Biochemist: The target is a DUF427 domain-containing protein: MTVTGKATATFNGKVIAETDKWEVVEGNVYFPPSSTKSEYFTPNDLTTICPWKGTARYYNIEVNGKVEPGAAWYYPECKERAKHIEGYVAFYKTKVNIEADPSPEQEEQKQKVTEARVV

The starting binder is a nanobody, numbered sequentially along its chain: EVQLVESGGGLVKPGGSLRLSCAASGFTFSDYSMAWFRQAPGKEREFVSAIYVNGDTYYADSVKGRFTISRDNAKNSLYLQMNSLRAEDTAVYYCARKGGGPGDFREESYGYWGQGTLVTVSS

Structure prediction before any mutation:
């Protein structure tokens, strides 16, 4: 589900991803790849397989010497049902602070605020 | 609010069968992968089975061939058919909704949990 507004990912006092448009799948906020600050992300060798999204690959996040291993994932080659998040980056909420506006489906705020948070 | 309510637990003899149900509410059930976990006395909660958004299923090795996970999206319900039960299957069984990231075998990858239903397998 596409959501507009403001979404941020923060780790160790730094904004590491920020976007005005993102996707929500199974309650996770998926940031466009262009919205991440690549200096904080280091690929690692971990993979996991989701039968309907594809194979997830992972990043470690490092800010000012603090490292959180495997804190972010993305799907580089999504299957059909998940094509809209191909390359998008999501984060474990126990490891990274995620703030996202409520979704636009809560129709009260046409021009003021598009609710961007799902779940 | 998200709610998951398990039912169908009870006392059963070894070799017997039980069918667990989980009634879901407060979310679009068909959009989420779902799982069963269990916790035996004095043990960590462990993965039993998952069913994905696309209908694919996975099972822990200890239950393969004996347990069958299924879902009915029209009824917002998740099921676990348990056959050929053994004493080692005695546990509280929990319904869980995916939402904590990848890693389907880890409880940290599930954001919402039911209260559990007790299954006792005893002579």
């Amino acid at each position: 589900m596409t959501v507009t507004g403001k979404a941020t990912a923060t780790f160790n006092g730094k904004v590491i991803a920020e976007t005005d448009k993102w996707e929500v799948v199974e309650g996770n906020v998926y940031f466009p790849p262009s919205s991440t600050k690549s200096e904080y992300f280091t690929p690692n060798d971990l993979t996991t397989i989701c039968p309907w999204k594809g194979t997830a690959r992972y990043y470690n996040i490092e800010v000012n010497g603090k490292v959180e291993p495997g804190a972010a994932w993305y799907y580089p080659e999504c299957k059909e049902r998940a094509k809209h998040i191909e390359g998008y980056v999501a984060f474990y909420k126990t490891k990274v602070n995620i703030e996202a506006d409520p979704s636009p489906e809560q129709e009260e705020q046409k021009q003021k605020v598009t609710e961007a948070r799902v779940v | 609010e998200v709610q998951l309510v398990e039912s169908g637990g009870g006392l059963v003899k070894p070799g017997g069968s039980l069918r667990l149900s989980c009634a879901a509410s407060g979310f679009t059930f068909s959009d989420y992968s779902m799982a069963w976990f269990r916790q035996a006395p004095g043990k960590e909660r462990e993965f039993v089975s998952a069913i994905y958004v696309n209908g694919d299923t996975y099972y822990a090795d200890s239950v393969k061939g004996r347990f069958t996970i299924s879902r009915d999206n029209a009824k917002n319900s998740l099921y676990l058919q348990m056959n050929s039960l053994r004493a080692e299957d005695t546990a509280v069984y929990y319904c869980a909704r995916k939402g904590g990231g990848p890693g389907d075998f880890r409880e940290e990858s599930y954001g919402y949990w039911g209260q559990g239903t007790l299954v006792t397998v005893s002579s």

All structures and effects on binding here are computed predictions, not measurements.

In the first round, is G101W in the binder's CDR3 predicted to let it engage the target more strongly?

Structural biologist: No, less strongly. The glycine grazes target N28, W73 and Y92, and with tryptophan there is no reliable bound pose. The bulky ring may not fit, or the loop may need glycine's flexibility. The starting design remains the parent sequence.

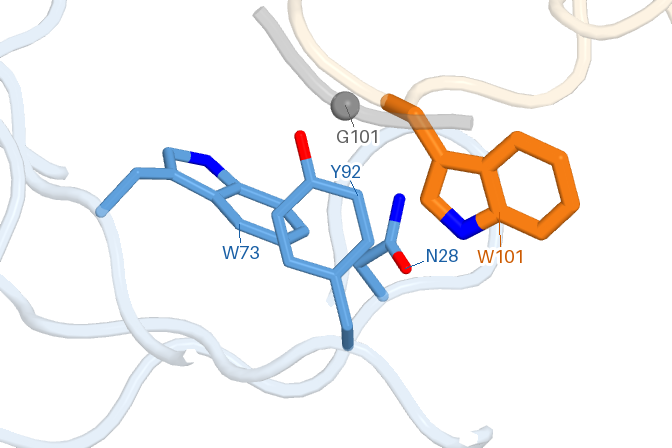
Binder edit G101W beside target N28, W73 and Y92, with the old side chain gray, the new one orange and target residues blue. Only one of the repeated predictions is pictured each time, with dashes for its possible hydrogen bonds; a bond that most other predictions lack is treated as absent in the text.

Biochemist: Is Y52F, in CDR2, expected to bind better than the parent sequence, worse, or the same?

Structural biologist: About the same. Either ring rests against target P51 and W52, which suggests that the aromatic surface does the work and the hydroxyl adds little. The parent sequence keeps its tyrosine.

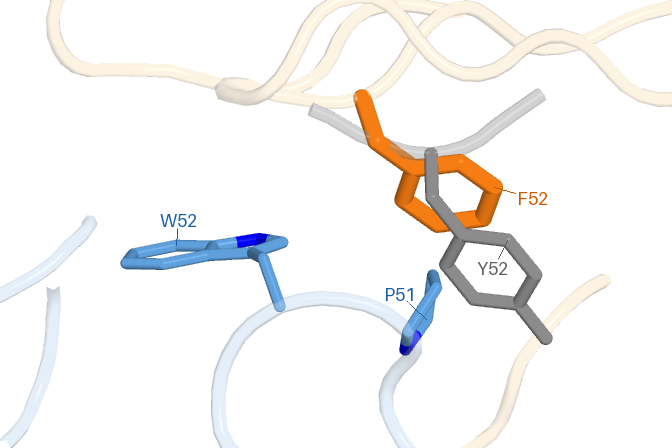
Binder edit Y52F beside target P51 and W52.

Biochemist: Would S109Y, in CDR3, likely compromise the binder's hold?

Structural biologist: Unlikely; the hold is predicted to tighten. The serine has no consistent contact with the target, whereas tyrosine reaches target Y92. Bringing the two aromatic side chains together probably buries more surface. S109Y joins the parent sequence.

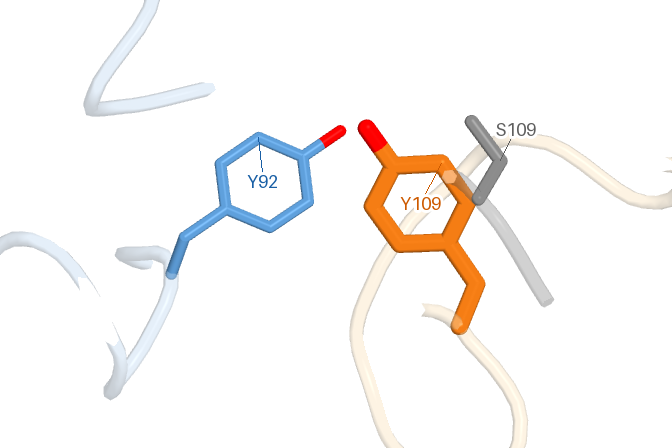
Binder edit S109Y beside target Y92.

Biochemist: Does G100T, also in CDR3, improve or worsen predicted binding?

Structural biologist: It worsens it greatly. The glycine brushes target N28 and Y92. Threonine gains a backbone hydrogen bond to target N28, but the pose shifts. Binder S33 loses its backbone hydrogen bond to target E26, target R81 trades binder V53 for N54, and binder D31 approaches the similarly charged target E105. In this sequence, making room for threonine seems to cost more than it returns, and the edit is dropped.

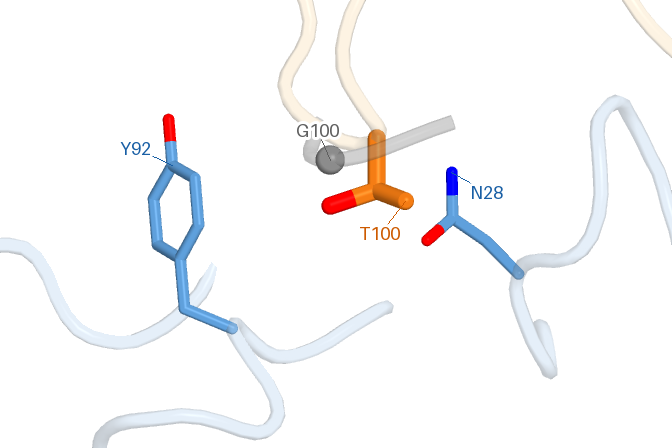
Binder edit G100T beside target N28 and Y92.

Biochemist: What consequence do G99N, G100T and D104F, all in CDR3, have for binding?

Structural biologist: Predicted binding becomes much weaker. In the parent sequence, G99 skims target E26 and N28, G100 skims target N28 and Y92, and D104 has no stable partner. The variant cannot be placed reliably. Replacing neighboring glycines may distort the loop, though G100T alone is already costly. None is kept.

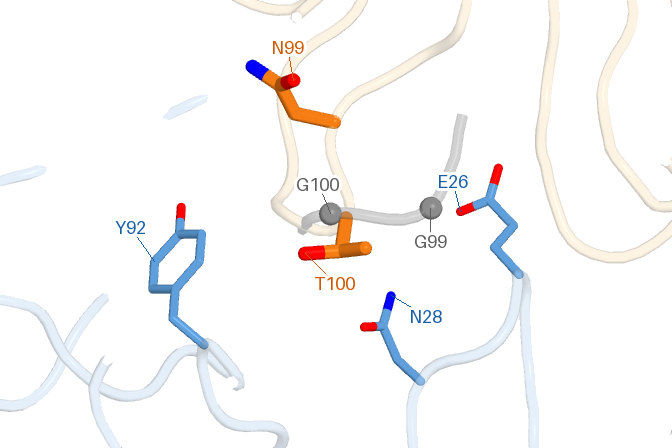
Binder edits G100T and G99N beside target E26, N28 and Y92.

Biochemist: Which way does the modelled affinity move with S33T in CDR1 and Y110F in CDR3?

Structural biologist: Sharply upward. Binder T33 keeps serine's backbone and side-chain hydrogen bonds to target E26, while neither ring at binder position 110 makes a lasting target contact. Elsewhere, binder G100 gains a backbone hydrogen bond to target N28. The contacts hardly explain so large a gain, and either edit might be steadying the loops. Both enter the parent sequence.

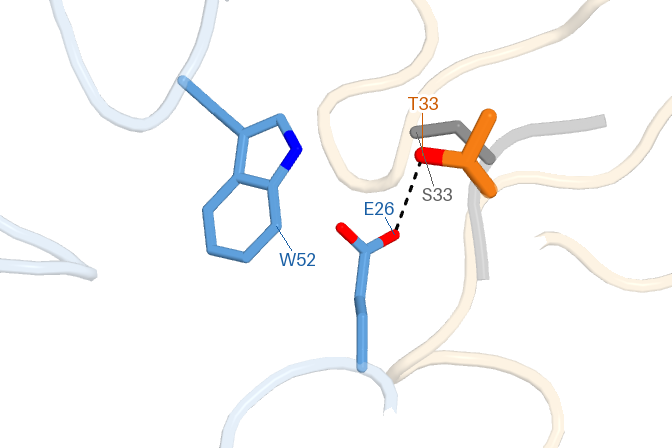
Binder edit S33T beside target E26 and W52.

Biochemist: Will G111F, in CDR3, let the binder engage the target more strongly?

Structural biologist: No, less strongly, according to the prediction. The glycine has no regular target contact, and phenylalanine settles against target K93. That added contact does not explain the loss. The parent sequence stands.

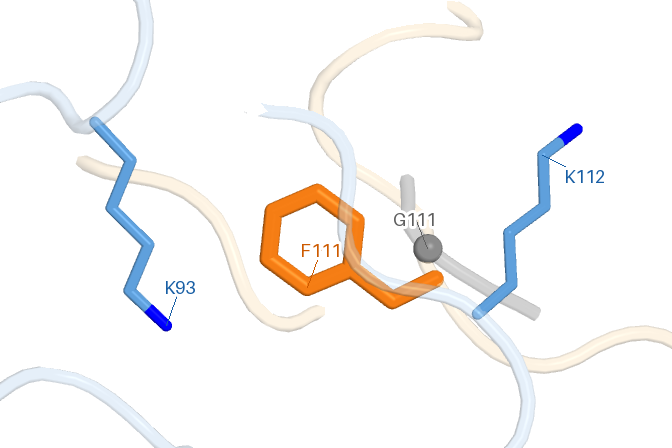
Binder edit G111F beside target K93 and K112.

Biochemist: Is a variant with N54D in CDR2, plus G103P and R106Y in CDR3, better, worse, or the same?

Structural biologist: Much worse for predicted binding. Binder N54 lies against target P51 and W52, binder G103 grazes target T48 and Y58, and binder R106 has no consistent partner. After the edits, no convincing pose emerges. A charge beside nonpolar rings could be costly, as could proline's rigid backbone, but the effects cannot be separated. All three are discarded.

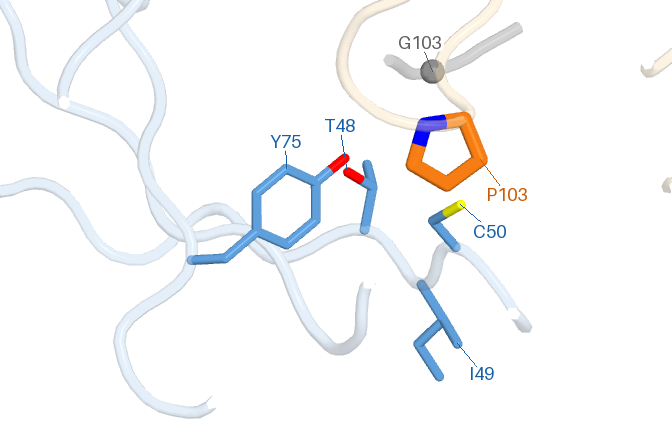
Binder edit G103P beside target T48, I49, C50 and Y75.

Biochemist: Would K98G, G99E and Y109G, in CDR3, likely compromise the hold?

Structural biologist: Yes, the predicted hold weakens severely. Binder K98 and G99 both lightly touch target E26, and binder Y109 leans on target Y92. The variant has no dependable pose. Removing a positive charge and adding a negative one near that glutamate may cause repulsion, and Y109G removes a ring that helped earlier. The parent sequence is unchanged.

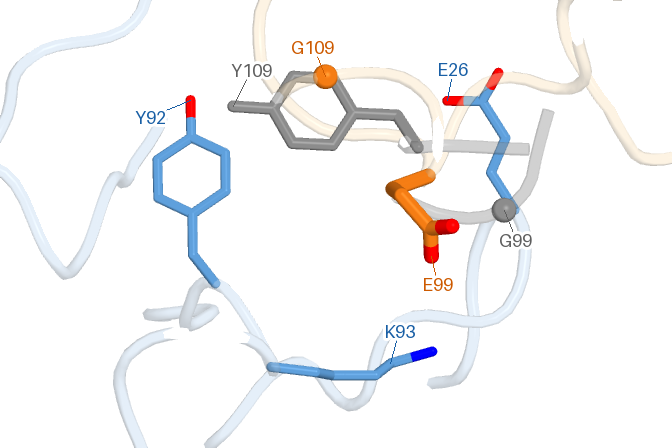
Binder edits G99E and Y109G beside target E26, Y92 and K93.

Biochemist: Do T33S in CDR1 and Y109H in CDR3 improve or worsen binding?

Structural biologist: They are predicted to worsen it greatly. Serine still hydrogen-bonds to target E26 and histidine still meets target Y92, so the local contacts say little. Elsewhere, binder Y32 loses its hydrogen bond to target E105, the backbone bond to target N28 passes from binder G100 to G101, and binder P102 switches its backbone bond from target Y92 to K53. Either edit may seat the loops less well, and neither is kept.

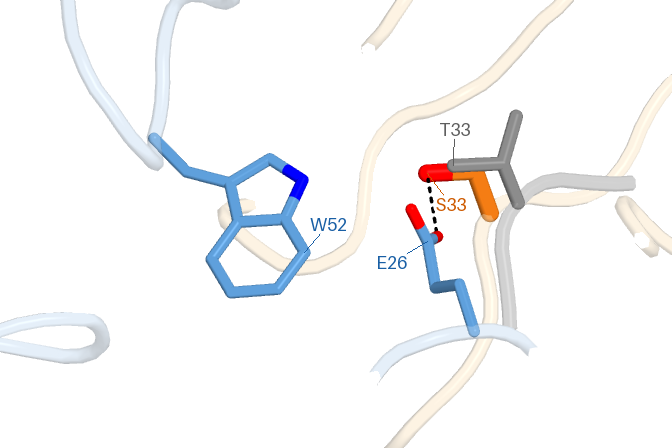
Binder edit T33S beside target E26 and W52.

Biochemist: What happens to binding with N54D in CDR2 and R106Y and Y109H in CDR3?

Structural biologist: It becomes much weaker in the prediction. The parent sequence sets N54 against target P51 and W52 and Y109 against target Y92, with R106 unengaged, but this variant finds no trustworthy pose. Both rounds containing N54D and R106Y end this way, which casts suspicion on that pair without singling out either. The edits are dropped.

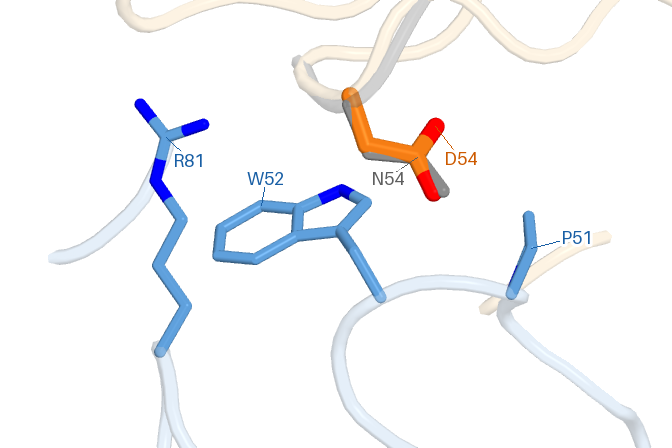
Binder edit N54D beside target P51, W52 and R81.

Biochemist: In which direction does predicted affinity move with G26Y and F27Y in CDR1 and G100S in CDR3?

Structural biologist: Steeply downward. Both CDR1 positions only skim the target helix around Q109, before and after. Binder S100 lacks glycine's backbone hydrogen bond to target N28, and binder Y32 loses its bond to target E105. Those losses may outweigh the new packing of binder P102 against target A56 and Y58. Nothing carries forward.

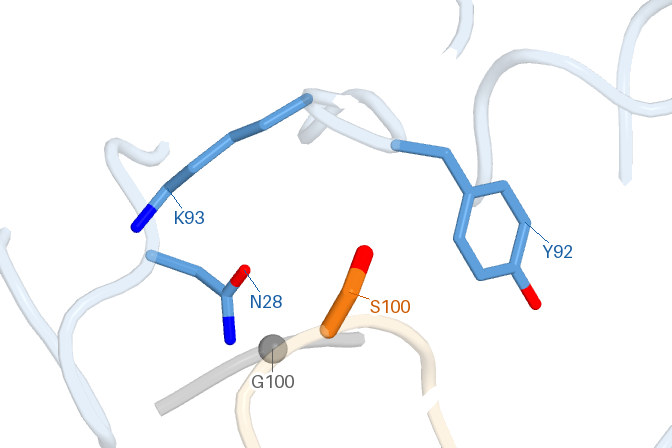
Binder edit G100S beside target N28, Y92 and K93.

Biochemist: Will S30E in CDR1 and V53E in CDR2 strengthen the modelled engagement?

Structural biologist: No, it is far weaker. Binder S30 brushes target R81, and binder V53 nestles against target W52 and R81. Glutamates might seem to suit an arginine, yet no reliable complex is predicted. One possibility is that a charge at binder position 53 spoils the nonpolar contact with the tryptophan. The parent sequence stays.

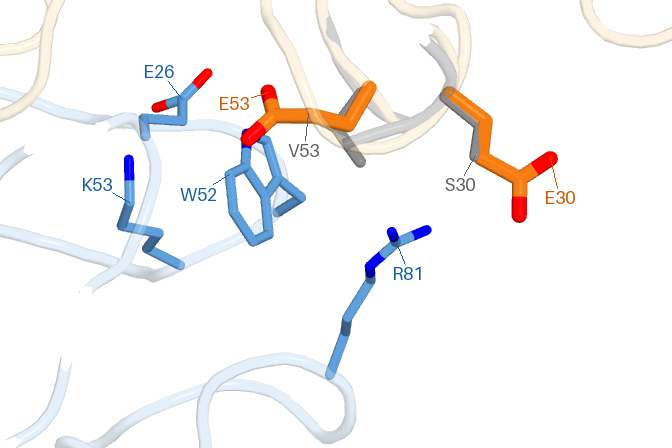
Binder edits V53E and S30E, laid onto the parent sequence's pose, beside target E26, W52, K53 and R81.

Biochemist: With G26W and F27L in CDR1 and N54Y in CDR2, is predicted binding better, worse, or the same?

Structural biologist: Worse. Binder W26, like the glycine, only grazes target Q109. Binder L27 turns a light touch into packing against target Q109 and K112, with a backbone hydrogen bond to the former. At binder position 54, tyrosine keeps target W52 and exchanges P51 for R81. But the pose shifts, breaking binder D31's salt bridge to target R81, binder Y32's hydrogen bond to target E105 and binder T33's backbone bond to target E26. The gains apparently fall short, and the edits are set aside.

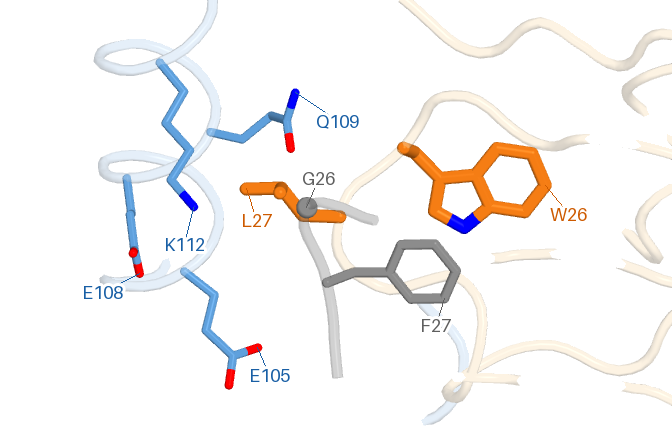
Binder edits F27L and G26W beside target E105, E108, Q109 and K112.

Biochemist: Would N54Y in CDR2, with G100T and G111F in CDR3, likely compromise the hold?

Structural biologist: Unlikely; it is predicted to tighten. Binder Y54 again lies against target W52 and R81. Binder T100 gives up glycine's bond to target N28 to pack against target K93 and hydrogen-bond to its backbone. Binder F111 covers target K93 and T94, where glycine had no steady contact.

The pose shifts and loses the same three polar links as in the previous round, but binder T28 now packs against and hydrogen-bonds to target E105, and binder Y32 meets target G27. G100T and G111F each hurt alone, although G100T was tried in an earlier parent sequence. The edits may therefore support one another in the shifted pose, and none can take sole credit. All three are kept.

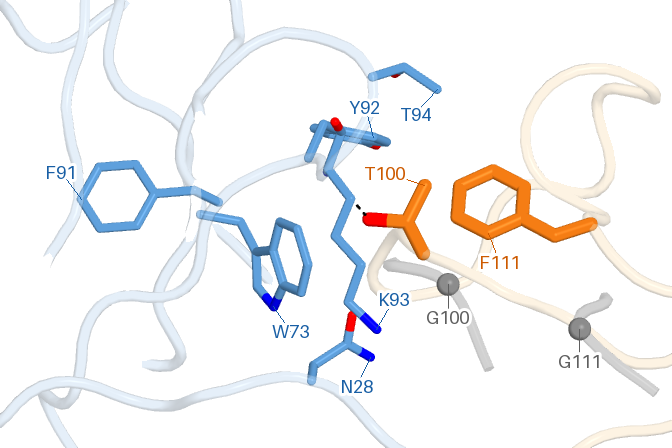
Binder edits G100T and G111F beside target N28, W73, F91, Y92, K93 and T94.

Biochemist: Which design comes out best overall?

Structural biologist: That one, carrying S33T, N54Y, G100T, S109Y, Y110F and G111F. It is predicted to bind far better than the starting design, with a confidently modelled interface.

Its sequence is: EVQLVESGGGLVKPGGSLRLSCAASGFTFSDYTMAWFRQAPGKEREFVSAIYVYGDTYYADSVKGRFTISRDNAKNSLYLQMNSLRAEDTAVYYCARKGTGPGDFREEYFFYWGQGTLVTVSS

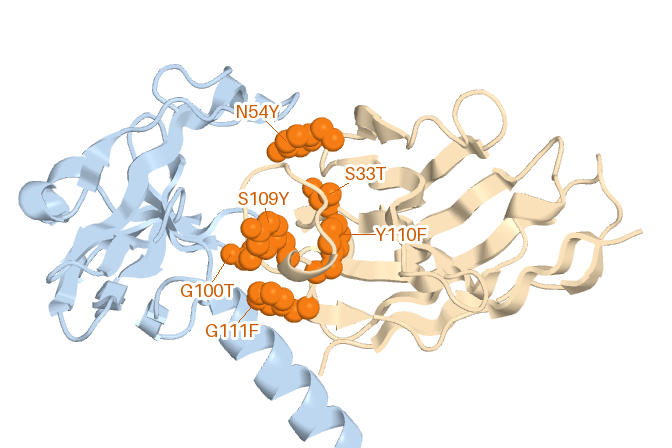
The whole final complex, with the target pale blue, the binder pale orange and side chains that differ from the start as orange spheres.

Biochemist: What does this target want from a binder?

Structural biologist: The predictions favor aromatic and nonpolar packing, supported by hydrogen bonds. Binder Y52, V53 and Y54 surround target W52, and phenylalanine does about as well at binder position 52 in the starting design. In CDR1, small hydroxyl side chains suit the glutamates: binder T33 bonds to target E26, and binder T28 to target E105.

In CDR3, binder P102 sits against target A56, Y58, W73 and Y92. That last tyrosine also takes a hydrogen bond from binder D104 and packs with binder Y109, the only gain traced to a single edit. Binder T100 and F111 engage target K93, but are favored only as a set with N54Y.

The predictions argue against bulk at binder position 101 and against replacing G100 or G111 in isolation with those same residues. Acidic side chains at binder positions 53, 54 and 99 also look best avoided, though that evidence comes only from combined edits.